# Recognizing an exposed tryptophan on a thioredoxin domain

A surface that mixes aromatic rings, backbone polar groups and acidic side chains poses a chemical problem: a partner must cover the nonpolar parts while compensating any polar group it takes away from water. The thioredoxin domain of protein disulfide-isomerase A2 from Pongo abelii presented such a site. A loop tryptophan lay beside a cysteine, glycine and histidine motif, near a second loop bearing valine, threonine, glutamate and tyrosine.

Target sequence: RSPSEEPPEEEIPKEDGILVLSRHTLGLALREHPALLVEFYAPWCGHCQALAPEYSKAAAVLAAESSVVMLAKVDGPAQPELAEEFGVTEYPTLKFFRDGNRTHPEEYTGPREAEGIAEWLRRRVG

The starting design was a helical minibinder of 67 residues: SEEEFEEFLRRLLEALEKIPLEELERIVDEFREFLFANPGADYHLSKMMFHMERLEHRRRKEAEAAQ

All structures and binding changes described here were computational predictions, and none was checked by experiment.

In the starting model, binder residues Arg32, Leu35 and Phe36 of helix 2, with Met49 and Glu53 of helix 3, gathered around target Trp44. Binder Phe50 and Arg54 met the target loop running from Val88 to Tyr91, and binder His57 rested on target Pro80. Each candidate carried one or more swaps in the binder and was compared with the baseline, the best design up to that point.

## 1. p.Ser46Glu

When p.Ser46Glu was introduced, the prediction was tighter binding. The serine, on helix 3, had only grazed target Trp44. The longer glutamate lay against target Trp44 and Cys45 and formed hydrogen bonds to His47 and the backbone of Gly46. Those last residues begin a target helix, where free backbone NH groups often welcome a carboxylate, which may explain the gain. This candidate became the baseline.

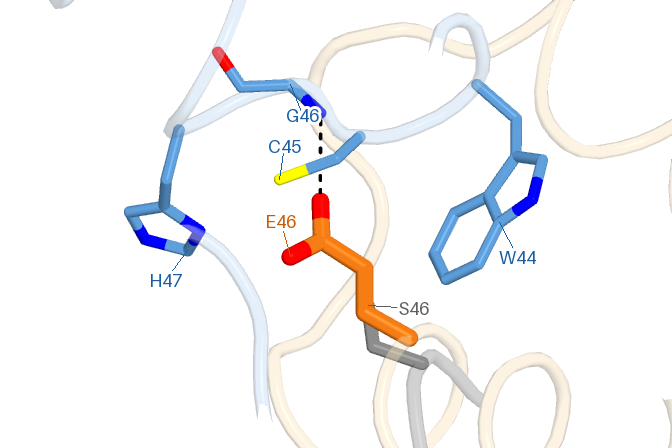
The p.Ser46Glu swap, with the old side chain in gray, the new one in orange, and target Trp44, Cys45, Gly46 and His47 in blue. In every panel, a dashed line is a polar contact in that particular model; a bond that most other predictions lack is treated as absent in the text.

## 2. p.Glu53Trp

What p.Glu53Trp did to predicted binding was weaken it greatly. Binder Glu53 had hydrogen-bonded to target Trp44 while fitting against both that residue and Pro77. The variant could not be placed reliably on the target. A bulky indole probably suited neither the space nor the need for a hydrogen-bond acceptor, and the glutamate stayed.

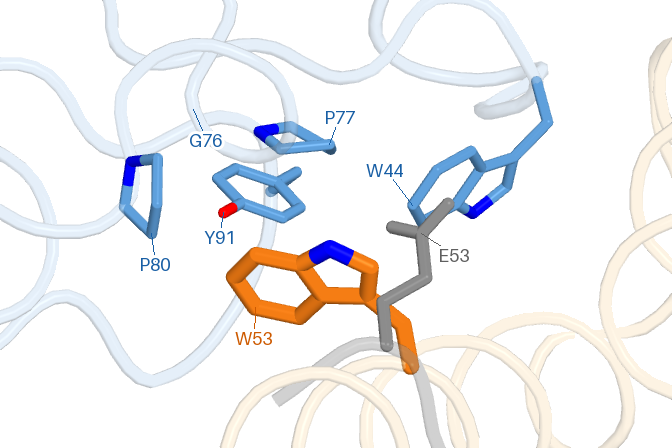
The p.Glu53Trp swap near target Trp44, Pro77, Pro80 and Tyr91.

## 3. p.Glu46Tyr/p.Glu53Ile

The computed effect of p.Glu46Tyr/p.Glu53Ile on binding was severely detrimental. The pair removed the helix 3 carboxylates that had hydrogen-bonded to target Trp44, Gly46 and His47, and no dependable bound arrangement emerged. An isoleucine side chain cannot accept a hydrogen bond, but this candidate alone could not apportion the loss. Neither swap was kept.

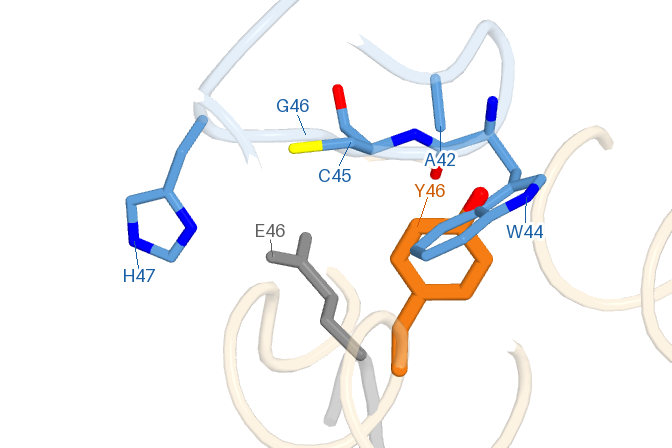
The p.Glu46Tyr swap, laid onto the earlier design's pose, beside target Trp44, Cys45, Gly46 and His47.

## 4. p.Glu46Gly/p.Met49Gln

With p.Glu46Gly/p.Met49Gln in place, modelled binding was far looser. Glycine deleted the side chain that had reached target Gly46 and His47, while glutamine put a polar amide where methionine had covered target Trp44. The binder's position became uncertain. Lost contacts and glycine's tendency to destabilize helices could both have contributed, and the baseline stood.

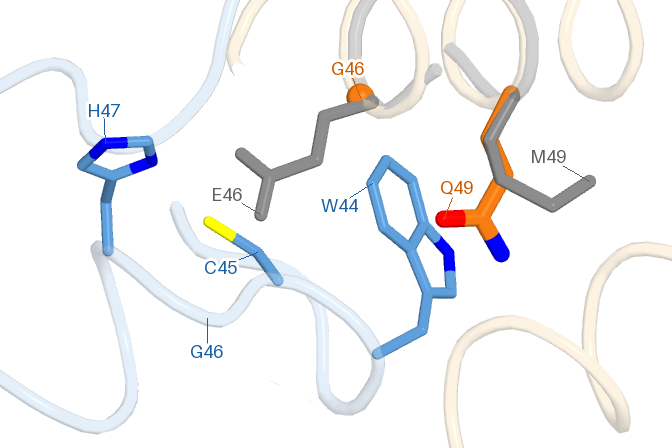
The p.Glu46Gly/p.Met49Gln swaps, overlaid on the earlier pose, with target Trp44 through His47.

## 5. p.Phe34Trp/p.His51Arg

What p.Phe34Trp/p.His51Arg did to computed binding was strengthen it. Neither binder position, 34 on helix 2 or 51 on helix 3, touched the target consistently before or after, so the contacts did not explain the result. Better packing within the binder, or added positive charge near an acidic surface, were only possibilities. Both swaps entered the baseline.

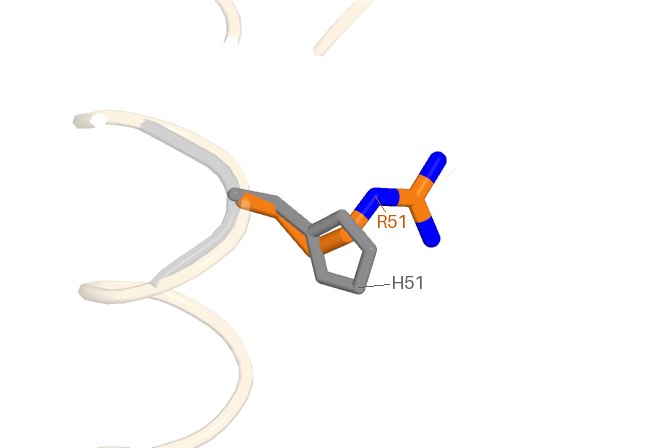
The p.His51Arg swap, with no target residue near enough to be drawn.

## 6. p.Phe50Asn/p.Lys61Tyr

The predicted effect of p.Phe50Asn/p.Lys61Tyr on binding was strongly unfavorable. Binder Phe50 had spread across target Val88, Thr89, Glu90 and Tyr91. Asparagine instead touched target Trp44 and Tyr91 and hydrogen-bonded to the Thr89 backbone. Farther along helix 3, tyrosine lost the lysine's faint contact with target Glu84. The new hydrogen bond apparently did not repay these losses, and the pair was dropped.

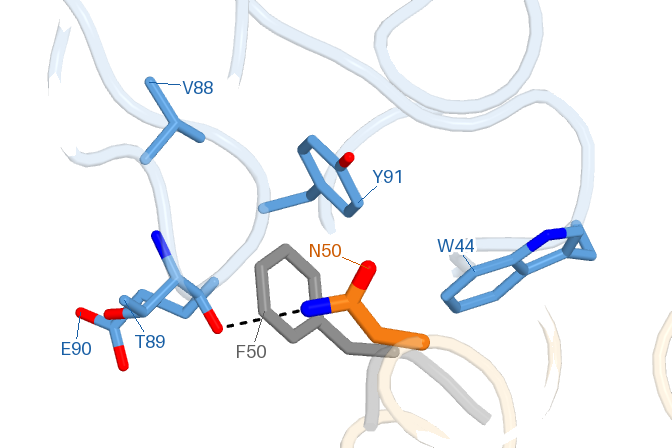
The p.Phe50Asn swap among target Trp44 and Val88 through Tyr91.

## 7. p.Phe50Ile

Introducing p.Phe50Ile gave looser predicted binding. Isoleucine kept contact with target Glu90 and Tyr91 and reached Trp44, but gave up Val88 and Thr89. Nonpolar character alone therefore seemed insufficient here: a branched side chain may have fitted the loop less well than a flat ring. The baseline retained Phe50.

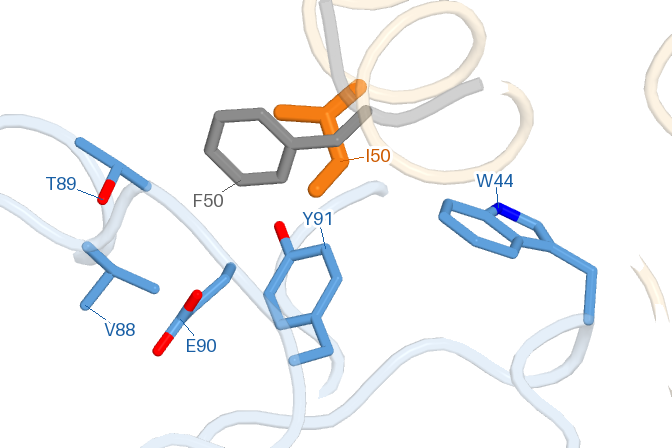
The p.Phe50Ile swap with target Trp44, Val88, Thr89, Glu90 and Tyr91.

## 8. p.Phe36Met/p.Glu46Tyr

What p.Phe36Met/p.Glu46Tyr did to modelled binding was leave it about as it was. On helix 2, methionine preserved the contact with target Trp44 but lost Pro43. Binder Tyr46 lay along target Trp44 through His47, keeping a hydrogen bond to the Gly46 backbone but not to His47. Its broader packing may have offset the losses.

The pair was not adopted. Its tolerance of tyrosine did, however, point to p.Glu53Ile as the likelier source of trouble in candidate 3.

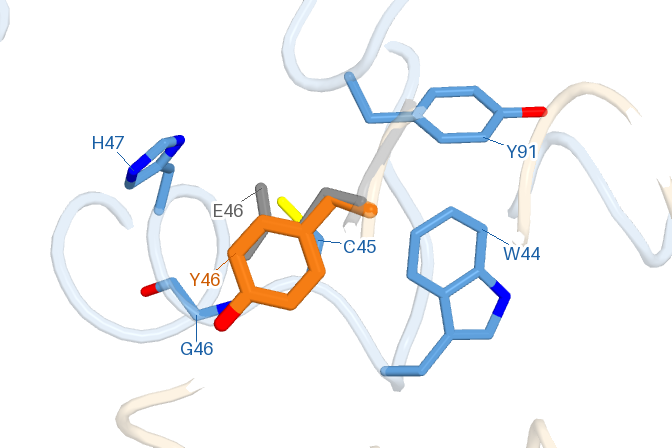
The p.Glu46Tyr swap alongside target Trp44 through His47, and Tyr91.

## 9. p.Leu35Phe/p.Glu46Asn

The effect of p.Leu35Phe/p.Glu46Asn on predicted binding was roughly neutral. Binder Phe35 rested on target Trp44, as leucine had. Binder Asn46 touched only that tryptophan, losing target Cys45 and the hydrogen bonds to Gly46 and His47. Either the larger residue at 35 compensated or those bonds mattered less than candidate 1 suggested. The baseline was unchanged.

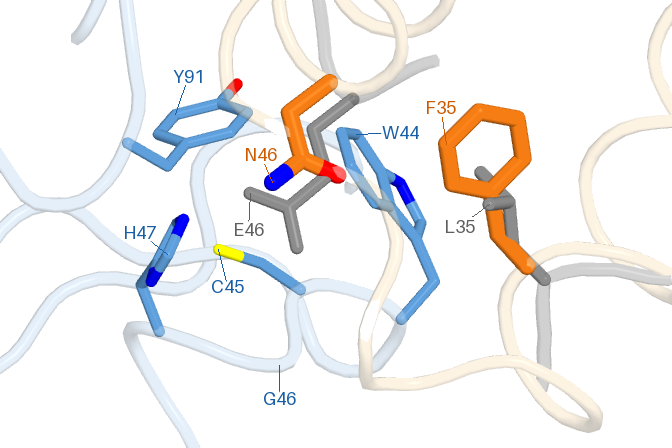
The p.Leu35Phe/p.Glu46Asn swaps around target Trp44, Cys45, Gly46 and His47.

## 10. p.Glu46Arg

When p.Glu46Arg was introduced, computed binding became much looser. Arginine retained only the contact with target Trp44, and binder Phe50 also lost touch with target Glu90. Asparagine had given up the same hydrogen bonds in a neutral candidate, so the arginine's positive charge or length was probably an added burden at the start of the target helix. Glutamate was retained.

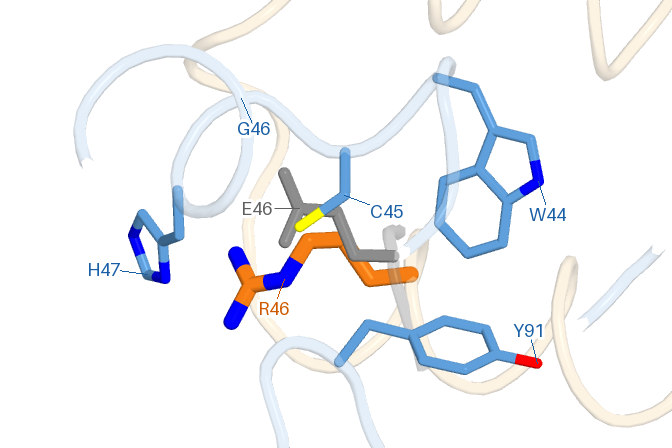
The p.Glu46Arg swap beside target Trp44 through His47, and Tyr91.

## 11. p.Leu35Val

What p.Leu35Val did to predicted binding was weaken it. Both side chains touched target Trp44, so no lost partner accounted for the decline. Valine is shorter and less comfortable in a helix, and it may have covered the indole less fully or unsettled helix 2. The swap was set aside.

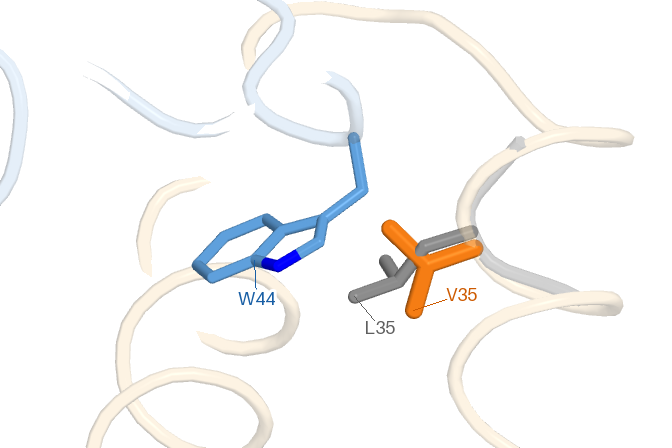
The p.Leu35Val swap next to target Trp44.

## 12. p.Phe36Met/p.Met49Gln

The modelled effect of p.Phe36Met/p.Met49Gln on binding was detrimental. Binder Met36 still met target Pro43 and Trp44, and binder Gln49 still met Trp44. Elsewhere, binder His57 gained contact with target Glu81, while binder Glu46 lost its hydrogen bond to target His47. That loss, or a more polar lining around the indole, could have been responsible. Neither swap was isolated, and neither was carried forward.

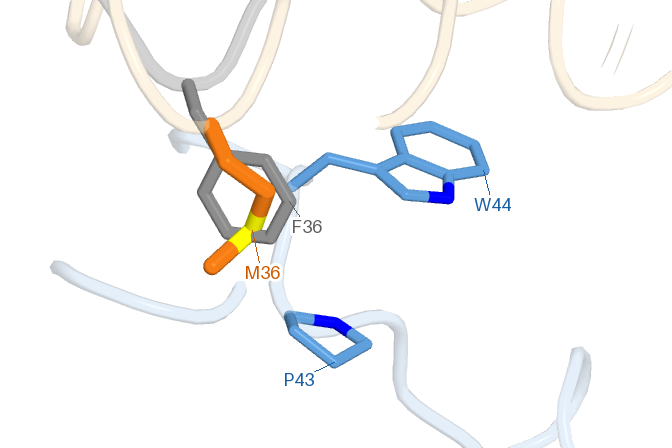
The p.Phe36Met swap with target Pro43 and Trp44.

## 13. p.Phe50His/p.Lys61Arg

With p.Phe50His/p.Lys61Arg introduced, the prediction was far looser binding. Histidine held on to target Thr89 and Tyr91 but not Val88 or Glu90, and arginine lost the lysine's glancing contact with target Glu84. The polar imidazole may have been a poor substitute for a phenyl ring, although position 61 had changed too, as in candidate 6. The baseline stood.

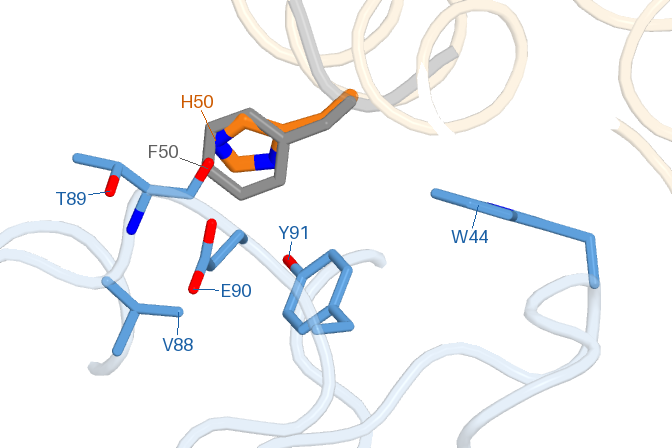
The p.Phe50His swap near target Trp44 and Val88 through Tyr91.

## 14. p.Leu35Tyr/p.Met49Tyr

What p.Leu35Tyr/p.Met49Tyr did to computed binding was weaken it sharply. Leucine and methionine had approached target Trp44 from different binder helices, and with both replaced the model gave no trustworthy placement. Two rigid, hydroxyl-bearing rings plausibly crowded the space around the indole. The pair was discarded.

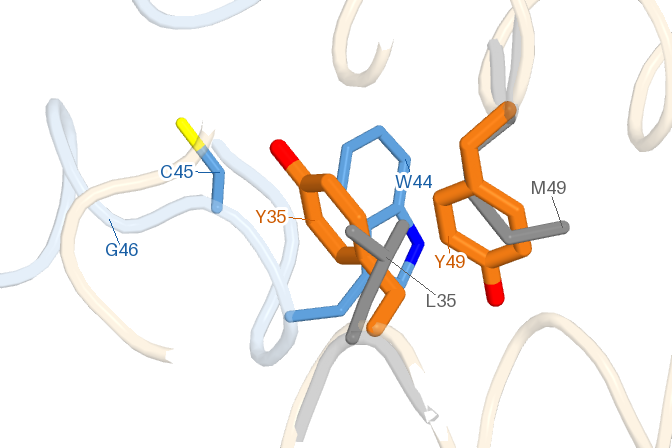
The p.Leu35Tyr/p.Met49Tyr swaps, superimposed on the earlier pose, with target Trp44, Cys45 and Gly46.

## 15. p.Glu46Val/p.Phe50Tyr

The effect of p.Glu46Val/p.Phe50Tyr on predicted binding was highly detrimental. Valine had no side-chain group to hydrogen-bond with target Gly46 or His47, and tyrosine added a hydroxyl to the ring that had lain on target Val88 through Tyr91. Because the bound geometry was unresolved, either change remained a possible cause. Neither was kept.

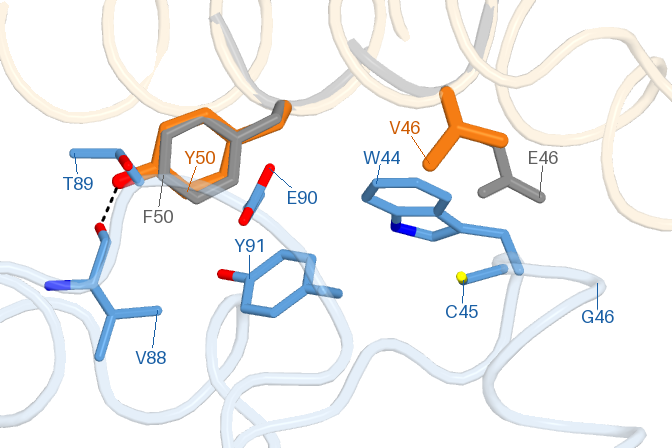
The p.Glu46Val/p.Phe50Tyr swaps with target Trp44 through Gly46 and Val88 through Tyr91.

## 16. p.Phe36Tyr/p.Phe50Lys

Introducing p.Phe36Tyr/p.Phe50Lys produced much looser modelled binding. One binder phenylalanine had covered target Pro43 and Trp44, and the other the loop ending at Tyr91. No convincing complex was found for the variant. The cost of removing a hydroxyl or a charged amine from water offered a possible reason, and the baseline remained in place.

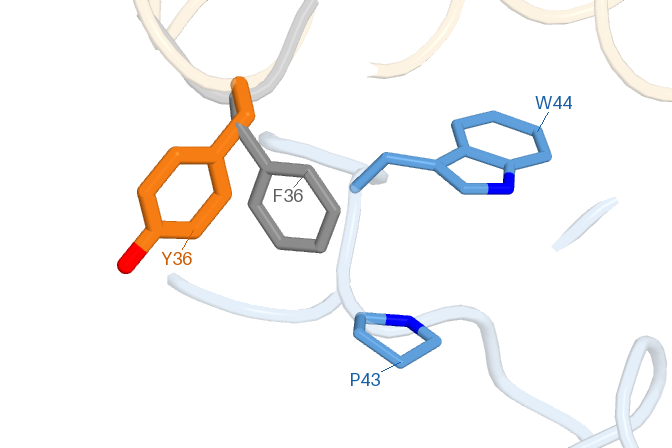
The p.Phe36Tyr swap, laid onto the earlier pose, beside target Pro43 and Trp44.

## 17. p.Leu35Phe/p.Glu53Asp

What p.Leu35Phe/p.Glu53Asp did to predicted binding was weaken it greatly. Binder Phe35 maintained contact with target Trp44, but binder Asp53 lost both the packing and the hydrogen bond there and merely brushed target Pro77. Since p.Leu35Phe had been tolerated in candidate 9, aspartate was the likelier cause. It has glutamate's charge but is one methylene shorter, which suggested that reach mattered. The pair was rejected.

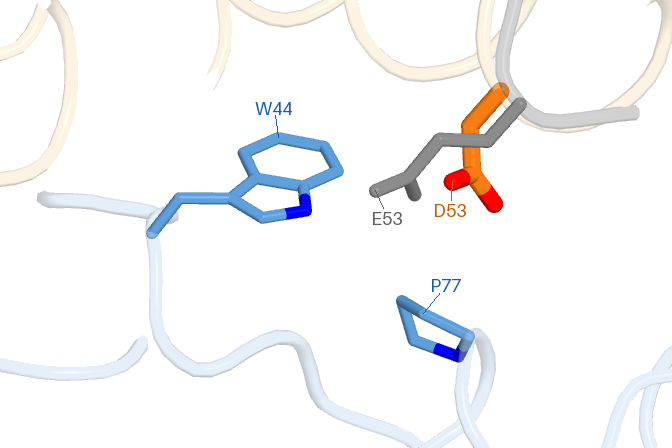
The p.Glu53Asp swap with target Trp44 and Pro77.

## 18. p.Tyr43Arg/p.Phe50Ala

The computed effect of p.Tyr43Arg/p.Phe50Ala on binding was favorable. At binder position 43, on helix 3, a marginal contact with target Glu90 gave way to an equally marginal one with His47. Binder Ala50 touched target Trp44 and Tyr91, giving up the rest of the phenylalanine's footprint. Other binder residues gained contacts: Glu46 settled against target His47, Lys47 formed a salt bridge with target Glu90, and Arg51 reached target Thr89.

Small, helix-favoring alanine may have let the helix sit closer in a way that asparagine, isoleucine and histidine had not. The new arginine might also have helped near an acidic surface, so neither swap could take sole credit. Both joined the baseline.

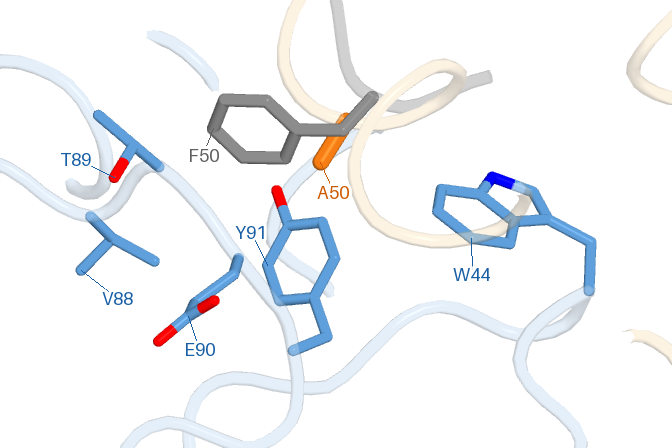
The p.Phe50Ala swap among target Trp44, Val88, Thr89, Glu90 and Tyr91.

## 19. p.Lys47Thr/p.Met49Tyr

When p.Lys47Thr/p.Met49Tyr was introduced, predicted binding was far looser. The binder had no well-defined position on the target. Short, neutral threonine could not reproduce the lysine's salt bridge to target Glu90, and tyrosine again replaced the flexible methionine beside target Trp44. Either could have caused the decline, and neither was retained.

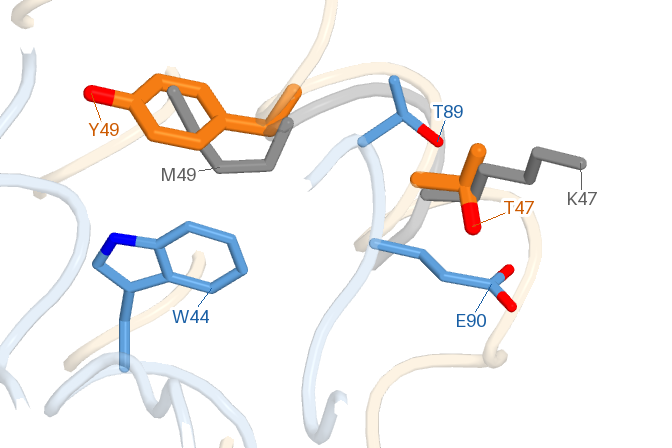
The p.Lys47Thr/p.Met49Tyr swaps near target Trp44, Thr89 and Glu90.

## The resulting design and the site's preferences

The best design overall was candidate 18, which carried p.Phe34Trp/p.Tyr43Arg/p.Ser46Glu/p.Phe50Ala/p.His51Arg. Its predicted binding was far better than that of the starting design, and its interface was modelled with confidence.

Final sequence: SEEEFEEFLRRLLEALEKIPLEELERIVDEFREWLFANPGADRHLEKMMARMERLEHRRRKEAEAAQ

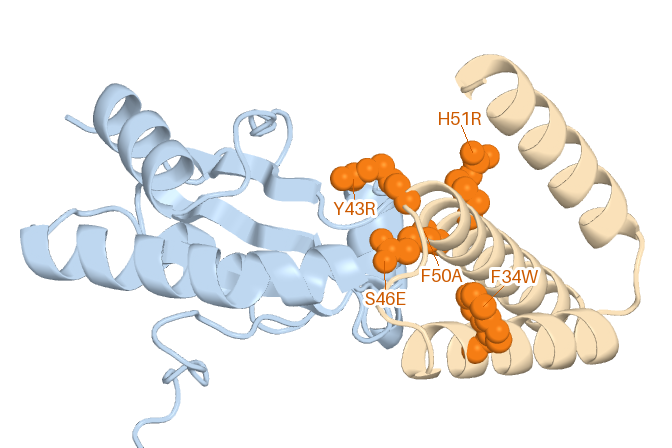
The whole final complex, with the target in pale blue, the binder in pale orange, and side chains that differ from the start as orange spheres.

The predictions favored a largely nonpolar enclosure for target Trp44, built from binder Leu35, Phe36 and Met49, with Arg32 alongside. They also favored glutamate at binder position 53, long enough to hydrogen-bond to that tryptophan; every candidate that replaced it fared far worse. At binder position 46, glutamate suited the start of the target helix at Gly46 and His47, although tyrosine and asparagine were tolerated in paired swaps.

Along the target loop from Val88 to Tyr91, the preferred arrangement was a small alanine at binder position 50, tested only together with Arg43, amid long basic side chains. Binder Lys47 paired with target Glu90, Arg51 lay against Thr89, and Arg54 hydrogen-bonded to the Val88 backbone. Beyond the loop, binder His57 covered target Pro80.

The predictions argued most directly against valine at binder position 35, arginine at 46, isoleucine at 50 and tryptophan at 53. With less certainty, because the swaps came in pairs, they also disfavored glutamine or tyrosine at 49, polar side chains at 50, a shortened acid at 53 and loss of the lysine at 47.